Substitutions at an antibody interface with HicA

The target was the bacterial toxin HicA: MRDADKILEQMRREPANVRFADLYKICEAYFGTPRQRGSSHAVFKTPWPGDPRINIQADKGKAKAYQVRQVLLALDKLERMHRER

The starting antibody Fv, with each chain numbered sequentially, was: VH: EVQLLESGGGVVQPGGSLRLSCAASGFTFSSYAMNWVRQAPGRGLEWVSAISGSGGSTYYADSVKGRFTISRDNSKNTLYLQMNSLRAEDTAVYYCAKRNPYLFLSTGSNYIDYWGQGTLVTVSS VL: DIVMTQSPLSLPVTPGEPASISCRSSQSVQPRFGPNTLDWYLQKPGQSPQLLIYLASFRYSGVPDRFSGSGSGTDFTLKISRVEAEDVGVYYCMQNLGGRSTFGQGTRLEIK

The predicted pose of the binder on its target:
Amino acid sequence: MRDADKILEQMRREPANVRFADLYKICEAYFGTPRQRGSSHAVFKTPWPGDPRINIQADKGKAKAYQVRQVLLALDKLERMHRER
Amino acid sequence: EVQLLESGGGVVQPGGSLRLSCAASGFTFSSYAMNWVRQAPGRGLEWVSAISGSGGSTYYADSVKGRFTISRDNSKNTLYLQMNSLRAEDTAVYYCAKRNPYLFLSTGSNYIDYWGQGTLVTVSS
Amino acid sequence: DIVMTQSPLSLPVTPGEPASISCRSSQSVQPRFGPNTLDWYLQKPGQSPQLLIYLASFRYSGVPDRFSGSGSGTDFTLKISRVEAEDVGVYYCMQNLGGRSTFGQGTRLEIK
Repeated sequence: MRDADKILEQMRREPANVRFADLYKICEAYFGTPRQRGSSHAVFKTPWPGDPRINIQADKGKAKAYQVRQVLLALDKLERMHRER
Repeated sequence: EVQLLESGGGVVQPGGSLRLSCAASGFTFSSYAMNWVRQAPGRGLEWVSAISGSGGSTYYADSVKGRFTISRDNSKNTLYLQMNSLRAEDTAVYYCAKRNPYLFLSTGSNYIDYWGQGTLVTVSS
Repeated sequence: DIVMTQSPLSLPVTPGEPASISCRSSQSVQPRFGPNTLDWYLQKPGQSPQLLIYLASFRYSGVPDRFSGSGSGTDFTLKISRVEAEDVGVYYCMQNLGGRSTFGQGTRLEIK
């Protein structure tokens, strides 16, 4: 698995060029074991109701760019909630 | 390059005191939390204490709380551990350890990325 | 404090074979809002410890691909896909929740 900082930088810079496996590992690290998983998709629980939600899908081994952006929004929300507690 | 050099170890009687120092170089010392971790001969690693980059927050293992004091002098790039009321079970190699406070989030994992060579403290009766 | 329990404590391995080390915590090492605060270290004979894996699953810079970590909450695993002679040493998991850290007891990996 690659360095997490490098994966996060790539998610911000080139969301269309993120490996599904890398995005999966980021989601697993921050949100835990997915509640649904297949070879090319995963759904993760969040500690909040509603949006953003974490549903990620592979397209030829790459994550979908809009889902990468949704994961970035979820990570930002997670940090805000951690700081506020 | 990051370097951490511990000093101040030695032989001391039970009930005695020692002050350990760790000279740091190769990074902006005040930006990083620091730890002390110890290892008794033939035993595993035991976390001892942590201090924030500013020195404003300190944390201690229950086994040393009240007896040990962690501190830092950011103008001298030096971490300290004042050890009082020493006991035989405090005999160990003491490591200075640098934490990395960030990944993505300000609240991410604070892993230890660099360790010193250690300094031996022997508490003998 | 959170107790970290490793299994096995002694792990003899034939070179080229896989190895697996378990680390379990007495309570979740994931804060309510934040990542799993679980790291893995290797201490080779006669050396200071070195970081292998952080955030349960990310390899530190320079760590070979044969090392991988997984798990969340209370149950974590370090795997070595093909053990090499240089992998000999004691492996420790460490949790970092809440400004206080605790190590597991260590798993001694040896070549048999």

All structures and binding effects here were predicted by a model, and experiments might show otherwise.

The first candidate combined light P31Y and F58W. Light P31, in CDR-L1, had rested against target H82, while light F58, in CDR-L2, had covered target A4, I7, K25, I26 and A29. The candidate ranked worse than the starting design, which remained the running best. No reliable pose emerged, but one or both larger rings may have crowded the target.

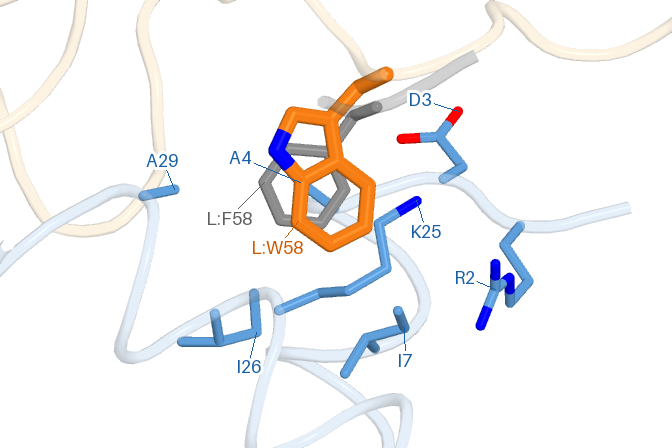
Light F58W near target A4, I7, K25, I26 and A29, with the old side chain gray, the new one orange and target residues blue. These views use one predicted model apiece and draw its polar contacts as dashes; the text goes by what most predictions agree on, which may be fewer bonds.

The second candidate carried light G34D, P35I and R59K. Light G34 had grazed target Y30 and L78, light P35 had leaned on target Y30, and light R59 had touched target M1 and hydrogen-bonded to its backbone. Predicted affinity was far lower, and the new contacts were uncertain. Glycine permits unusual backbone angles and proline restricts them, so replacing both may have reshaped CDR-L1.

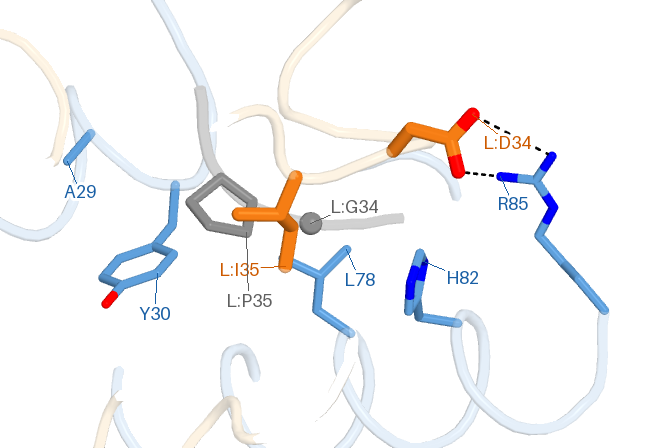
Light P35I and G34D beside target A29, Y30, L78 and H82.

Light Y54L and F58D came next. Light Y54, a framework residue, had hydrogen-bonded to target D3 and the backbone of target A4, and both original rings had packed against that alanine. This candidate ranked far lower and could not be placed with confidence. Leucine lacks tyrosine's hydroxyl, and aspartate would probably be costly to bury against a largely nonpolar patch.

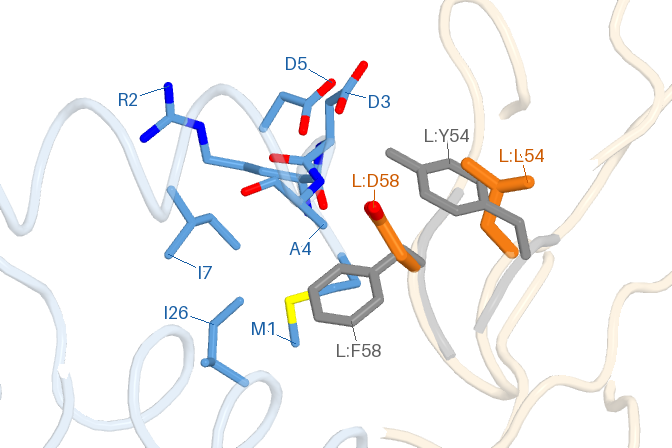
Light F58D and Y54L, overlaid on the earlier pose, near target D3, A4, I7 and I26.

The fourth candidate joined heavy F104P and L105I, in CDR-H3, with light S57F. Heavy F104 had contacted target L8, Y30 and L75. Heavy L105 had only brushed target E79, and light S57 target M1 and K25. Predicted binding was essentially unchanged, and the substitutions were not kept. Heavy P104 retained only target L8, but heavy I105 met target L75 and E79, and light F57 met target K25, E28 and A29. The added packing may have offset the lost ring.

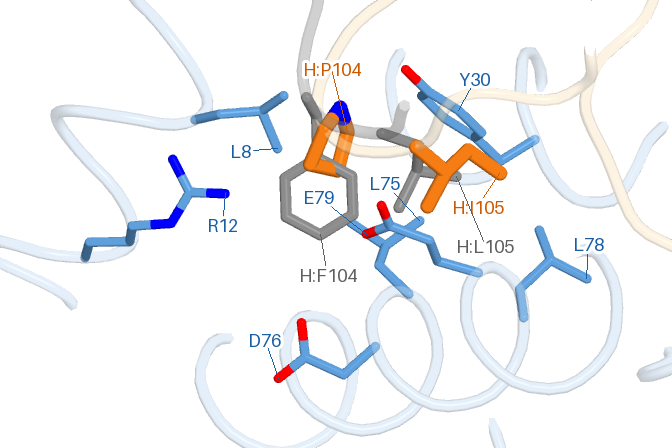
Heavy F104P and L105I among target L8, Y30, L75 and E79.

Heavy Y102E was then tried with light P35I and L55S. Heavy Y102 had made no consistent contact, whereas both light residues had lain against target Y30. Predicted binding was greatly reduced. With no dependable pose, poorer nonpolar cover for target Y30 was only a possible explanation.

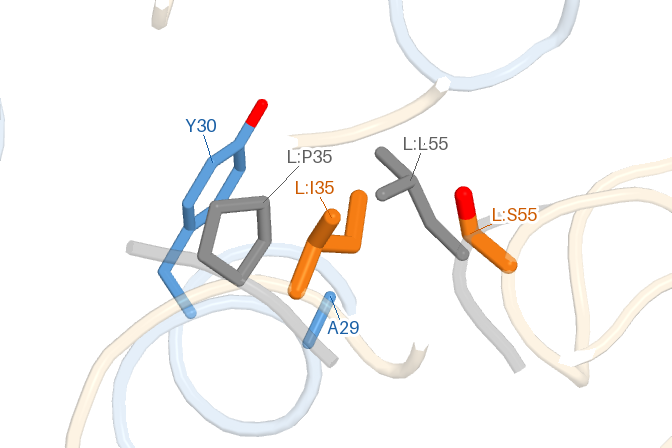
Light P35I and L55S next to target A29 and Y30.

The sixth candidate brought together heavy F104L, light F33Y and light P35V. Light F33 had packed against target P47, L78, M81, H82 and R85, with a hydrogen bond from its backbone to that histidine. The other two residues had both touched target Y30. The candidate ranked lower, and its placement was uncertain. Packing around target Y30 may have suffered, although the three effects could not be separated.

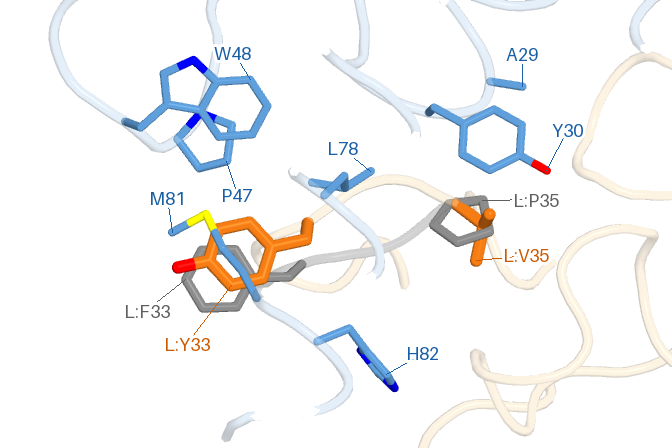
Light F33Y and P35V, overlaid on the earlier pose, near target Y30, P47, L78, M81 and H82.

In the seventh candidate, light F33Y and F58R altered the rings facing target L78 and I26, respectively. Predicted affinity was much lower, and no trustworthy pose was obtained. The first substitution added only a hydroxyl, so placing a charge on the nonpolar patch beside positively charged target K25 seemed the likelier cause.

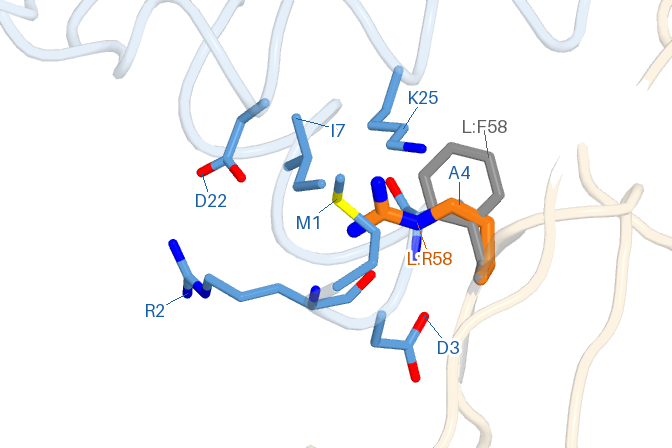
Light F58R, overlaid on the earlier pose, near target A4, I7, D22 and K25.

Light F33Q and R59L replaced the ring lying on target P47, L78 and M81 and the arginine bonded to target M1. The pair ranked worse. Its contacts could not be assigned, but glutamine would be expected to cover those nonpolar residues less well, and a leucine side chain cannot form hydrogen bonds.

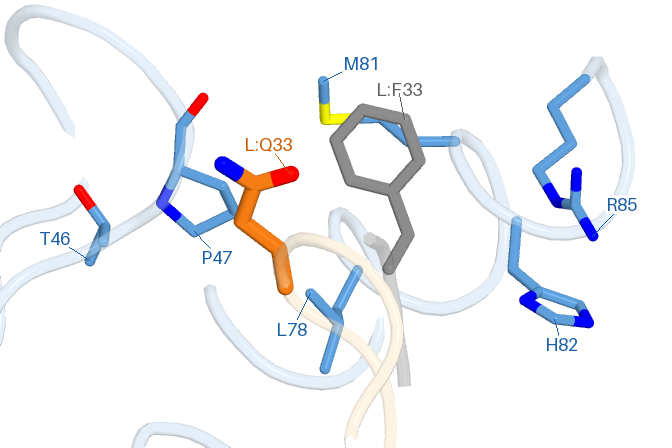
Light F33Q, overlaid on the earlier pose, near target P47, L78, M81, H82 and R85.

The ninth candidate contained heavy Y102W with light F58S and R59K. Heavy Y102 had lacked a steady partner, light F58 had covered the patch around target I26, and light R59 had held target M1. Predicted binding was sharply reduced. The pose was unresolved, though serine was plausibly too small and polar to stand in for phenylalanine.

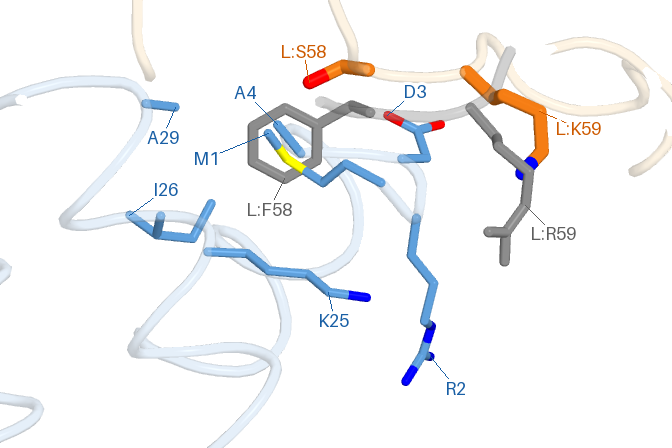
Light F58S and R59K beside target M1, A4, K25, I26 and A29.

Light G34L and S57K enlarged two small residues. The glycine had scarcely reached target Y30 and L78, and the serine target M1 and K25. This candidate ranked far worse than the starting design and gave no reliable pose. Leucine may have strained the loop, or lysine may have been repelled by target K25.

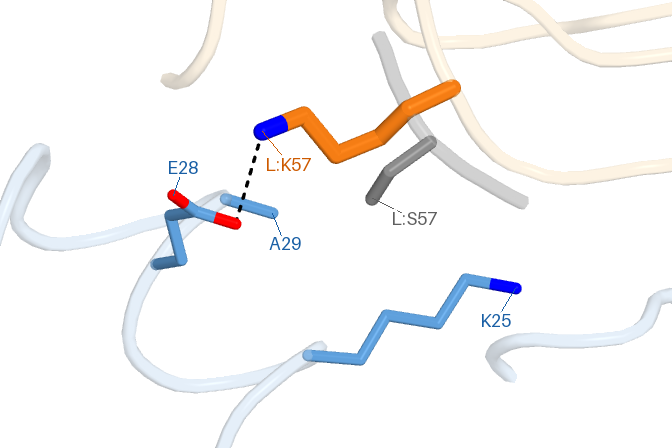
Light S57K near target K25, E28 and A29.

The eleventh candidate combined heavy L103K with light F33Y and Y54H. Heavy L103 had touched target D5, light F33 the patch around target L78, and light Y54 target D3 and A4. It ranked better and became the running best. Heavy K103 packed against target D5 and L8, and its backbone hydrogen-bonded to target Y30. Light Y33 kept target P47, L78 and M81 and the bond to target H82, while light H54 lost the tyrosine's hydrogen bonds. Elsewhere, light P35 reached target A29 and light S61 bonded to target D3. A lysine near acidic target D5 may have helped, but no substitution was tested alone.

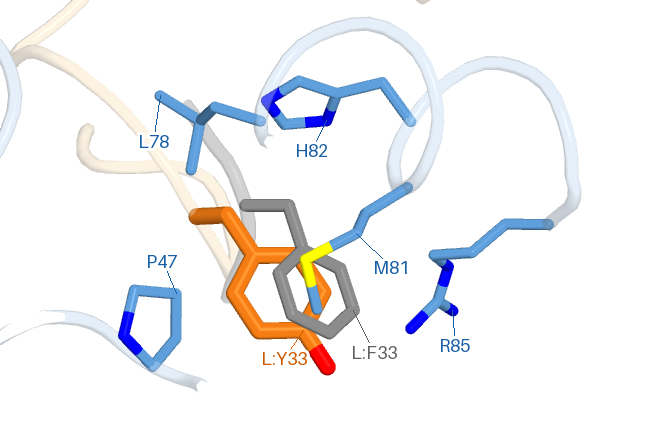
Light F33Y among target P47, L78, M81, H82 and R85.

On this new background, light P31Q and F58W replaced the proline against target H82 and the ring against target A4, K25, I26 and A29. Predicted affinity was far lower, with no credible pose. As in the first candidate, tryptophan may have been too bulky, or the loop may have needed its proline.

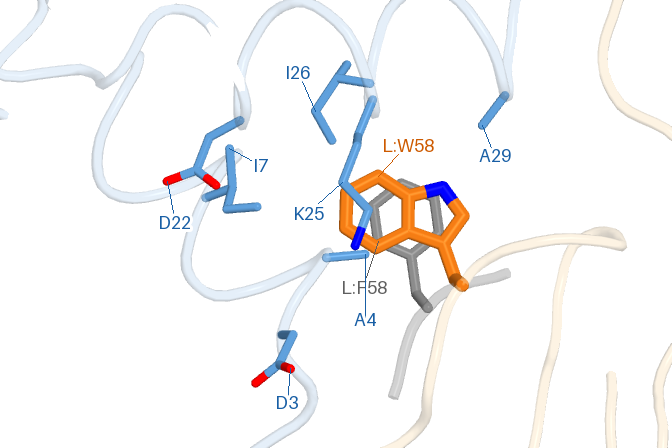
Light F58W near target A4, I7, K25, I26 and A29.

The thirteenth candidate carried heavy F104Y with light Y33G and P35I. Heavy F104 had contacted target L8, Y30, L75 and D76, light Y33 the patch around target L78, and light P35 target A29 and Y30. It ranked much lower. Heavy Y104 kept its packing and added a hydrogen bond to target R12, but light G33 made only glancing contacts and light I35 retained only target Y30. Light P31 also lost target H82, and light S61 lost target D3. Loosening of CDR-L1 probably outweighed the new bond.

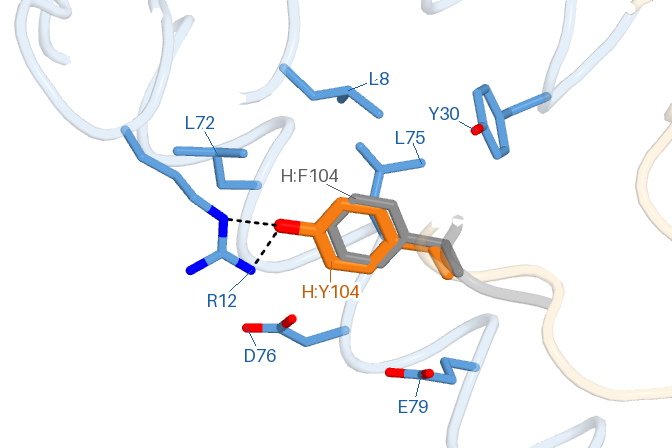
Heavy F104Y among target L8, R12, Y30, L75 and D76.

Heavy Y111R and light H54Y were tried next. Heavy Y111 had skimmed target D5, and light H54 target D3 and A4. Predicted binding was greatly improved, making this the running best. Heavy R111 formed a salt bridge with target D5. The restored light Y54 packed against target D3 and A4 and hydrogen-bonded to target D3 and the backbone of target A4 and D5. Heavy F104 gained contact with target R12, while light S61 lost its bond to target D3. Charge pairing and the restored hydroxyl likely suited this acidic stretch, though their separate shares were unknown.

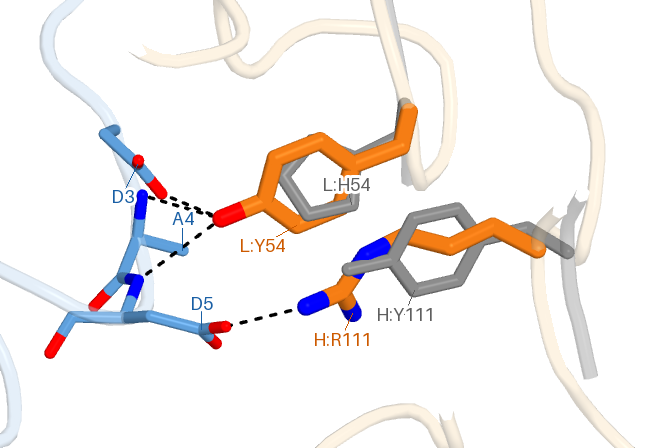
Light H54Y and heavy Y111R beside target D3, A4 and D5.

The fifteenth candidate introduced heavy K103L with light Y33F and S57A. Heavy K103 had contacted target D5, L8 and Y30, light Y33 had covered the patch around target L78, and light S57 had grazed target M1. It ranked worse and was not kept. The contacts stayed the same and did not explain the result, although losing a positive charge near target D5 may have mattered.

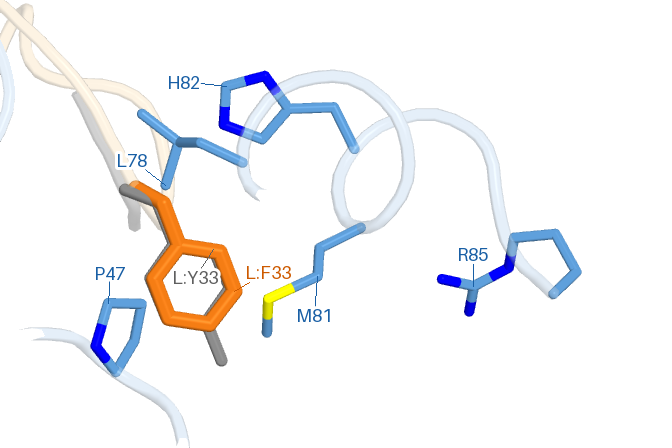
Light Y33F among target P47, L78, M81, H82 and R85.

The best design overall was the fourteenth candidate, which ranked far better than the start and differed from it by heavy L103K, heavy Y111R and light F33Y: VH: EVQLLESGGGVVQPGGSLRLSCAASGFTFSSYAMNWVRQAPGRGLEWVSAISGSGGSTYYADSVKGRFTISRDNSKNTLYLQMNSLRAEDTAVYYCAKRNPYKFLSTGSNRIDYWGQGTLVTVSS VL: DIVMTQSPLSLPVTPGEPASISCRSSQSVQPRYGPNTLDWYLQKPGQSPQLLIYLASFRYSGVPDRFSGSGSGTDFTLKISRVEAEDVGVYYCMQNLGGRSTFGQGTRLEIK

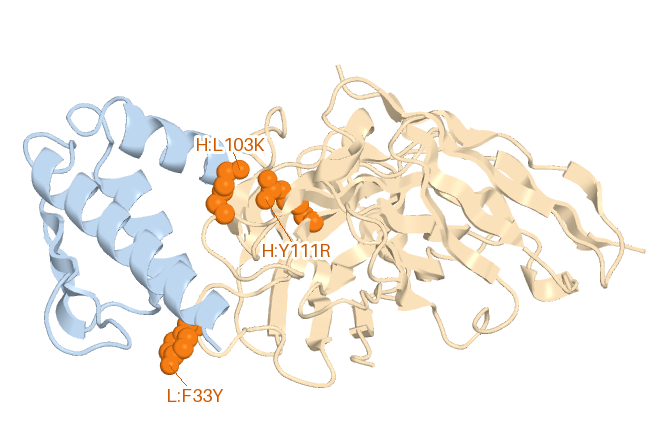
The final complex, with the target pale blue, the binder pale orange and side chains that differ from the start as orange spheres.

Taken together, the predictions favored a binder that complemented the acidic N-terminal stretch of HicA, with positive side chains at heavy 103 and 111 near target D5 and a hydrogen-bonding tyrosine at light 54. They also favored rings on the nonpolar patches: phenylalanine at light 58 against target A4, I26 and A29, and tyrosine or phenylalanine at light 33 against target P47, L78 and M81. Heavy F104 covered target L8 and L75, although proline was tolerated there in a candidate that added packing elsewhere.

The predictions disfavored larger, charged or small polar replacements for light F58, removal of the ring at light 33, and substitution of light P31, G34, P35 or R59. Since every candidate carried several substitutions, these preferences described combinations more firmly than single positions. The favored combination preserved the prolines, glycine and aromatic packing of CDR-L1 while adding positive charge beside target D5.